# Nanobody variants against a YbjN domain protein

The target is a YbjN domain-containing protein from Pseudomonadota. Its binding site spans helices and nearby loops, with an aromatic patch beside a stretch rich in proline and basic residues.

Target sequence: MTAVSVDTQGNTHNPLDIIEEIVVANEWPFDRASEEEMVVEIGGRWCDYRLFFVWQTEVSAMQFSCQFDMKVPVPRRPSIHELLAEVNSKMWLGHFDVCPEEQTPMFRQTLLLRGARAASVEQLEDLVDIALSECERYYPAFQFVIWGGKSAQEAVTAAILDTVGEA

Starting nanobody: QVQLVESGGGLVQAGGSLRLSCAASGFTSRYYAMAWYRQAPGKQRELVAAILPANVTDYADFVKGRFTISRGNAKNTVYLQMNSLSVEDTAVYYCATEILTESGQLDLYWGQGTQVTVSS

Computed backbone of the complex, before any changes:
Amino acid sequence: MTAVSVDTQGNTHNPLDIIEEIVVANEWPFDRASEEEMVVEIGGRWCDYRLFFVWQTEVSAMQFSCQFDMKVPVPRRPSIHELLAEVNSKMWLGHFDVCPEEQTPMFRQTLLLRGARAASVEQLEDLVDIALSECERYYPAFQFVIWGGKSAQEAVTAAILDTVGEA
Amino acid sequence: QVQLVESGGGLVQAGGSLRLSCAASGFTSRYYAMAWYRQAPGKQRELVAAILPANVTDYADFVKGRFTISRGNAKNTVYLQMNSLSVEDTAVYYCATEILTESGQLDLYWGQGTQVTVSS
Repeated sequence: MTAVSVDTQGNTHNPLDIIEEIVVANEWPFDRASEEEMVVEIGGRWCDYRLFFVWQTEVSAMQFSCQFDMKVPVPRRPSIHELLAEVNSKMWLGHFDVCPEEQTPMFRQTLLLRGARAASVEQLEDLVDIALSECERYYPAFQFVIWGGKSAQEAVTAAILDTVGEA
Repeated sequence: QVQLVESGGGLVQAGGSLRLSCAASGFTSRYYAMAWYRQAPGKQRELVAAILPANVTDYADFVKGRFTISRGNAKNTVYLQMNSLSVEDTAVYYCATEILTESGQLDLYWGQGTQVTVSS
């Protein structure tokens, strides 16, 4: 059997080119800061979400995040950490985190593409759709913890009741 | 300078209604949680209702279905509509908020309160 003759490093087509086509087709406002960085704004039920795409060429990986329009106050950080544990234990794809620089809650996922020629359009569309769906589902839980004084479990329960009619 | 001014309290017969108002100044209230608390004589101050950013609402168990918290559309004002009042609702009602500082801390602000008295 002939071994793969080319190292997959640098062989993977930049997925941001495909993301840009998707974003243009959907008429979402965006800024492509470089070949490796893009920011997209997508309006949702709760806020305008900011989606960040970063291509890591050397490892053929795309880092993705979807950020909320809120900041976690210092006194609420421990309660938010409990919320992250509760929500993330239920996640089948991706996870929630808090950006250390902005203190903004976000959904995060990394796609590993080494060994592939490109990401498919369907993969990238599904990533965006799943991220938005999970952000819509759990956004109220973050508000309930930050401002509403709820425990993580109470916040998740209350958030699901707020959103059930639309799913 | 952050200020909260409550109004709309008074004397009302059991079964009646009142609408409390909290006029906020020194900040844009829709970006923050605004809450109503109450304190009856000899009791601890307790949450009644809160309205969070994106107009997510939360109510104490004892007031669900009777009270409604809302924001004024064009005003920097939060309301508490209180229906089906009983003598157990007699208390001083306070508007409160926590404002995020540049250092990421929260500063707590209270109004001076408005008296609600429910007579039998």

All structures and binding effects here are computed; none is measured in a laboratory. Residues are numbered sequentially along each chain, not by an antibody scheme.

At the start, the binder's CDR2 loop covers target Trp46, Gln143, Phe144 and Trp147. CDR1 also meets Trp147, while CDR3 runs along target Pro73 to Arg76. Each mutant changes the binder and is compared with the baseline, the best design so far.

## Gly104Asp

Gly104 in CDR3 makes a backbone-to-backbone hydrogen bond with target Val74. What does an acidic side chain do here?

Result: The mutant ranks better and becomes the baseline. Asp104 keeps the hydrogen bond, rests against target Lys71 and forms salt bridges with Lys71 and Arg77. Its negative charge probably suits this basic patch.

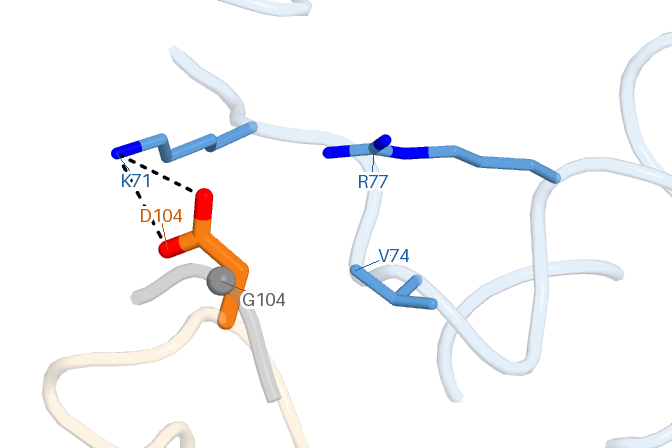
Gly104Asp, with the old residue in gray, the new one in orange and target Lys71, Val74 and Arg77 in blue. Each close-up shows one of several predicted models, with close polar atoms joined by dashes; the text follows the consensus of the predictions, so the two can differ.

## Asp104Gly/Gln105Leu

Binder Asp104 pairs with target Lys71 and Arg77, and its neighbor Gln105 lies against target Val74. What if they become glycine and leucine?

Result: The pair is predicted to diminish binding sharply and is not kept. The binder cannot be placed reliably, so its contacts are unknown. Losing the salt bridges probably costs something, but the starting design docks with Gly104, which casts suspicion on Leu105 too.

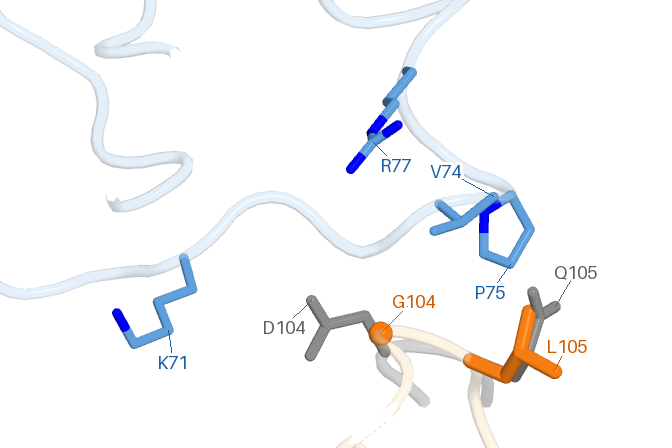
Asp104Gly/Gln105Leu with target Lys71, Val74, Pro75 and Arg77.

## Ala54Phe

In the baseline, Ala54 of CDR2 sits against target Trp46 and Tyr139. How does an aromatic ring fare beside them?

Result: It ranks far worse, so alanine stays. No dependable model of the complex emerges. One plausible reason is that a space holding a methyl group cannot take a phenyl ring.

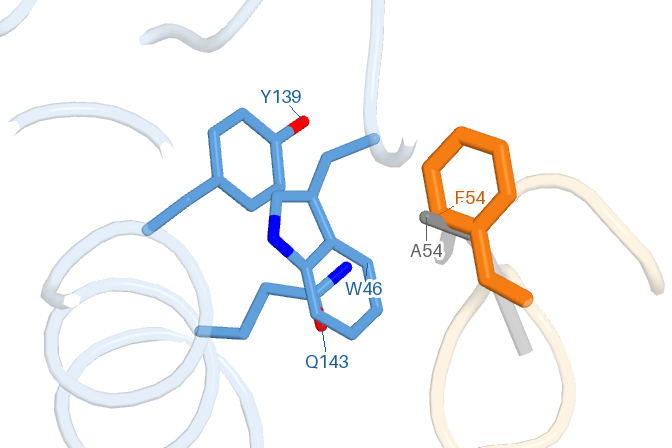
Ala54Phe with target Trp46, Tyr139 and Gln143.

## Tyr31Trp

Tyr31 in CDR1 has no consistent contact with the target. Does tryptophan behave differently?

Result: This change is predicted to boost binding greatly and joins the baseline. Trp31 only grazes target Asp69, Met70, Lys71 and Trp147, but contacts shift elsewhere. Binder Arg30 gains a salt bridge to target Asp69, while binder Val56 and Glu98 now meet target Gln143 and Trp147, respectively. Binder Tyr32 and Gln105 lose their packing against target Trp147 and Val74. The largely nonpolar indole may settle CDR1 near Met70, bringing Arg30 within reach of its partner.

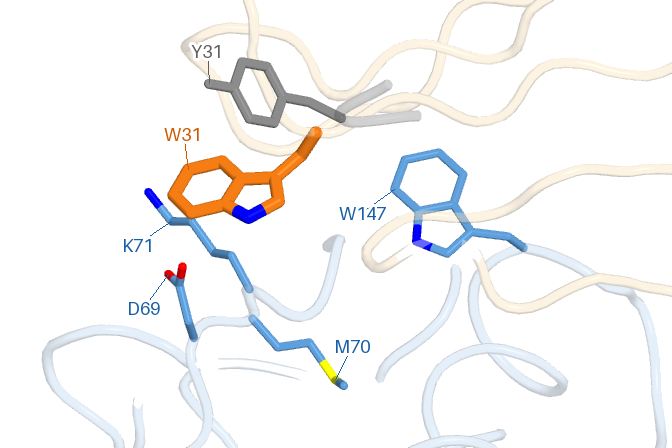
Tyr31Trp with target Asp69, Met70, Lys71 and Trp147.

## Leu52Tyr/Ala54Gly

In CDR2, Leu52 lies on target Gln143, Phe144 and Trp147, and Ala54 on target Trp46 and Tyr139. What happens when the first grows and the second shrinks?

Result: Together the changes rank better, and both are carried forward. Tyr52 keeps leucine's contacts and adds target Gly148, while Gly54 just brushes target Trp46, Tyr139 and Gln143. The ring may cover the helix more fully, and glycine may ease crowding, but neither can be credited separately.

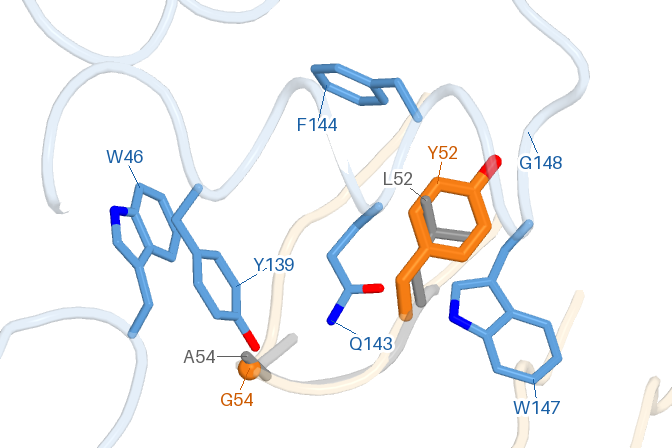
Leu52Tyr/Ala54Gly with target Trp46, Tyr139, Gln143, Phe144, Trp147 and Gly148.

## Ser103Thr

Ser103 in CDR3 makes only glancing contact with target Val74. Does an added methyl group matter?

Result: The change is predicted to be harmless but brings no gain, so serine stays. Thr103 touches Val74 just as lightly, suggesting a position at the fringe of the interface.

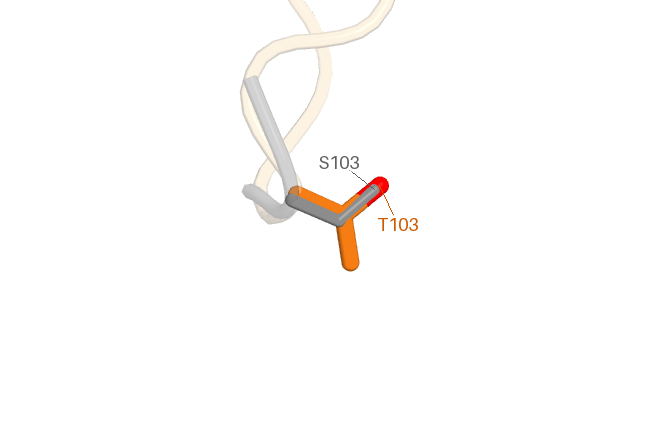
Ser103Thr, with no target residue near enough to be drawn.

## Asn55Ser

Asn55 in CDR2 lightly touches target Trp46. What does a shorter polar side chain do?

Result: The mutant ranks worse and is set aside. Ser55 has no lasting contact with the target, though losing so faint a touch does not clearly explain the drop.

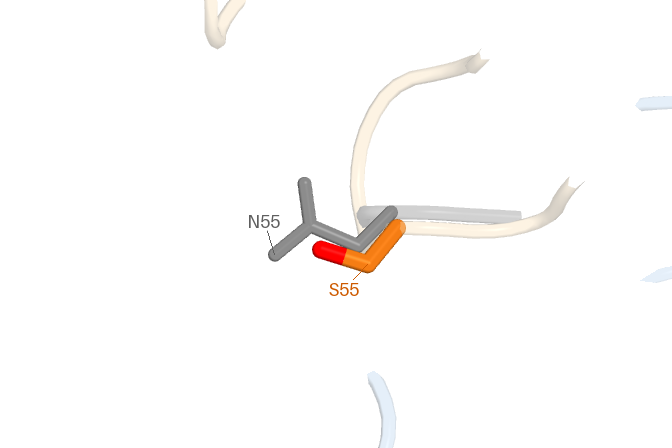
Asn55Ser, with no target residue near enough to be drawn.

## Trp31Phe/Gly54Thr

In the current baseline, binder Trp31 rests on target Asp69 and Met70, while binder Gly54 skims target Trp46, Tyr139 and Gln143. How do phenylalanine and threonine compare?

Result: The combination is predicted to be harmful, and the baseline stands. Phe31 lies against target Met70 and Lys71. Thr54 presses on target Trp46 and Tyr139, hydrogen bonding to Tyr139 and the Trp46 backbone. These contacts do not explain the loss, and either change could be responsible.

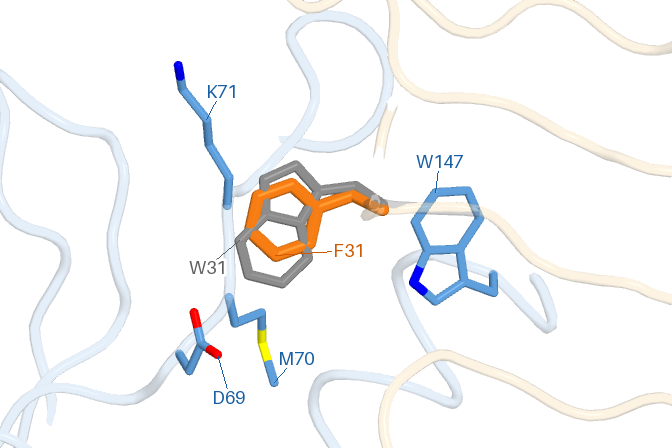
The Trp31Phe change with target Asp69, Met70, Lys71 and Trp147.

## Gly54Ser

Binder Gly54 only just reaches target Trp46, Tyr139 and Gln143. What follows when it alone changes, to serine?

Result: Serine ranks worse, so glycine remains. Ser54 makes the same packing contacts and hydrogen bonds as threonine. They may not repay the cost of burying a hydroxyl in a tight space, or the loop may prefer a backbone shape that glycine adopts more easily. Extra contacts need not mean a better design.

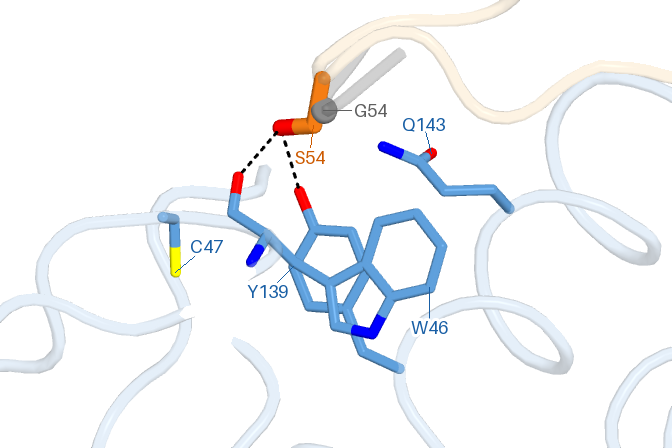
Gly54Ser with target Trp46, Cys47, Tyr139 and Gln143.

## Tyr52Asn

Binder Tyr52 spreads across target Gln143, Phe144, Trp147 and Gly148. What is the effect of a small amide in its place?

Result: Binding is predicted to diminish greatly, and tyrosine is retained. Asn52 still meets Gln143 and Trp147 but loses Phe144 and Gly148. It is probably too short and polar to cover this aromatic surface as tyrosine or leucine does.

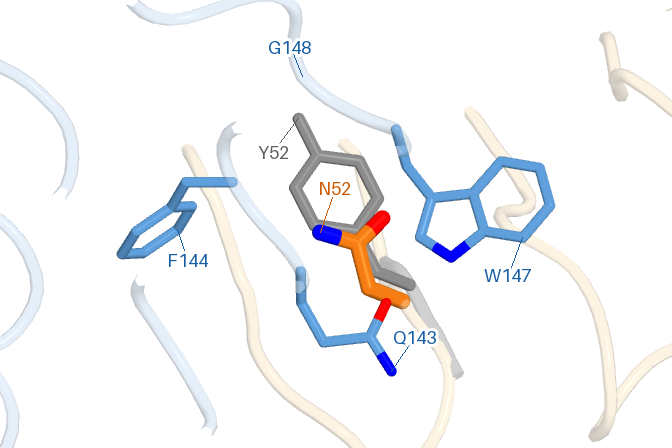
Tyr52Asn with target Gln143, Phe144, Trp147 and Gly148.

## Trp31Tyr

Binder Trp31 sits on target Asp69 and Met70. With CDR2 now altered, how does a return to tyrosine fare?

Result: It ranks far worse, leaving tryptophan in place. Tyr31 merely grazes target Trp147, and binder Arg30 loses its salt bridge to Asp69, although binder Gln105 regains its packing against target Val74. Since phenylalanine also reaches Met70, tyrosine's hydroxyl may be more of an obstacle than its smaller ring.

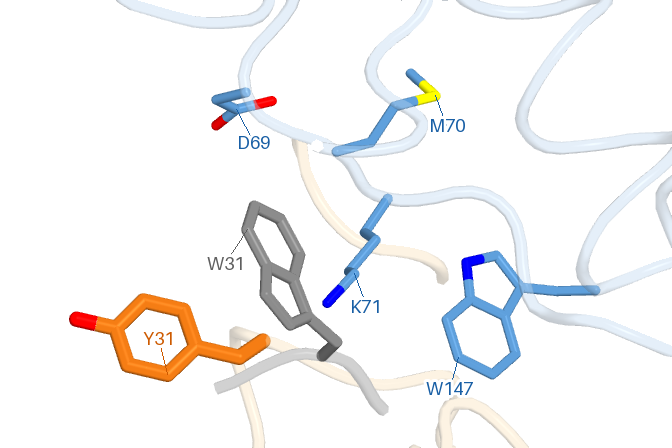
Trp31Tyr with target Asp69, Met70, Lys71 and Trp147.

## Gly54Met

Binder Gly54 has slight contact with target Trp46, Tyr139 and Gln143. What about a long, flexible, nonpolar side chain?

Result: Methionine is predicted to be very harmful and is not adopted. Met54 leans on Trp46, and binder Gln105 gains packing against target Val74. However, binder Val56 leaves target Tyr139 and Pro140, and binder Arg30 parts from target Asp69. The bulk seems to shift the whole binder, consistent with there being little room at position 54.

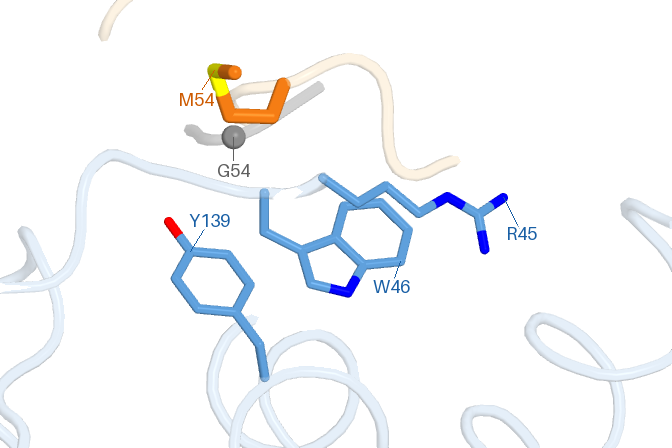
Gly54Met with target Arg45, Trp46 and Tyr139.

## Val56Ile

Val56 in CDR2 nestles among target Trp46, Tyr139, Pro140, Gln143 and Phe144. What does one more carbon do?

Result: The ranking is about the same, and the baseline keeps valine. Ile56 touches the same residues, so this hydrophobic patch appears to accept either branched side chain.

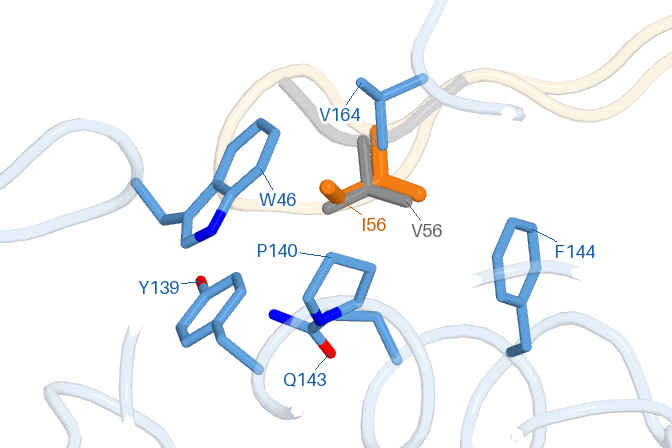
Val56Ile with target Trp46, Tyr139, Pro140, Gln143, Phe144 and Val164.

## Asp58Glu

Asp58 in CDR2 rests on target Phe144 and forms a salt bridge with target Lys150. How does a longer acid compare?

Result: Glutamate is predicted to diminish binding, so aspartate stays. Glu58 keeps the salt bridge but loses the Phe144 contact. The shorter side chain probably has the reach to serve both partners at once.

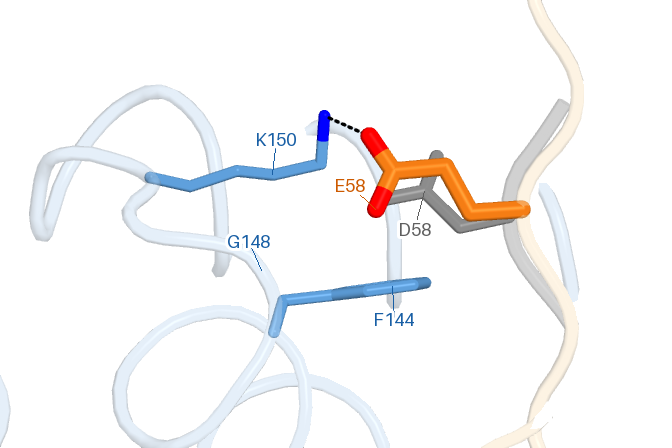
Asp58Glu with target Phe144, Gly148 and Lys150.

## Arg30Lys

Arg30 in CDR1 forms a salt bridge with target Asp69. Does the kind of basic side chain matter?

Result: The swap is predicted to be harmless, and with no clear gain arginine remains. Lys30 makes the same bridge, suggesting that charge matters more than shape here.

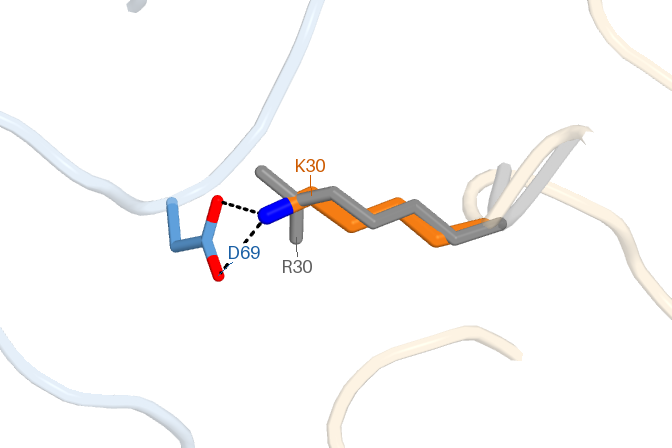
Arg30Lys with target Asp69.

## Trp31Tyr/Gln105Asn

Binder Trp31 lies on target Asp69 and Met70, while binder Gln105 brushes target Val74 and Pro75. What happens when tyrosine at 31 comes with a shorter amide at 105?

Result: This mutant ranks far worse, and neither change is kept. Asn105 retains glutamine's light contacts, but Tyr31 only skims target Trp147, and binder Arg30 again loses its bridge to Asp69. Trp31Tyr alone shows a similar drop, so it is the likely cause.

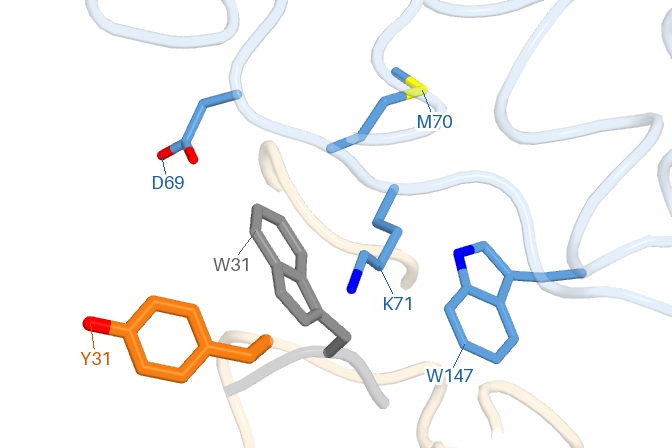
The Trp31Tyr change with target Asp69, Met70, Lys71 and Trp147.

## The best design: Tyr31Trp/Leu52Tyr/Ala54Gly/Gly104Asp

With these four changes, the nanobody ranks far better than the starting design, and its interface is predicted with confidence.

Final nanobody: QVQLVESGGGLVQAGGSLRLSCAASGFTSRWYAMAWYRQAPGKQRELVAAIYPGNVTDYADFVKGRFTISRGNAKNTVYLQMNSLSVEDTAVYYCATEILTESDQLDLYWGQGTQVTVSS

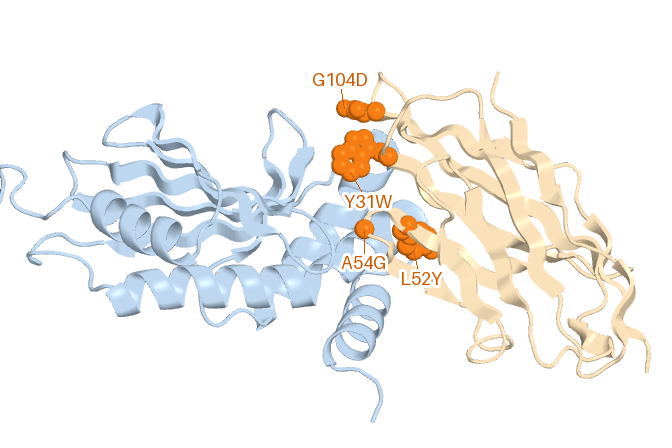
The final complex, with the target in pale blue, the binder in pale orange and the side chains that differ from the start as orange spheres.

## What this target wants from a binder

On the target's aromatic patch, the predictions favor broad nonpolar cover: tyrosine at binder position 52 and valine or isoleucine at 56. Between them they favor glycine at 54. Binder Ala33, Pro53, Glu98 and Leu106 also surround target Trp147, though no mutant tests them. In CDR1, tryptophan is preferred at 31, against target Asp69 and Met70.

Around this core, the predictions favor complementary charges: aspartate at binder 104 for target Lys71 and Arg77, aspartate at 58 for target Lys150, and arginine or lysine at 30 for target Asp69. Binder Glu98 adds a modelled salt bridge to target Arg76.

The predictions argue against bulk at binder position 54, where even serine ranks below glycine. They also disfavor a small polar residue at 52, tyrosine at 31, serine at 55, the longer acid at 58 and probably leucine at 105.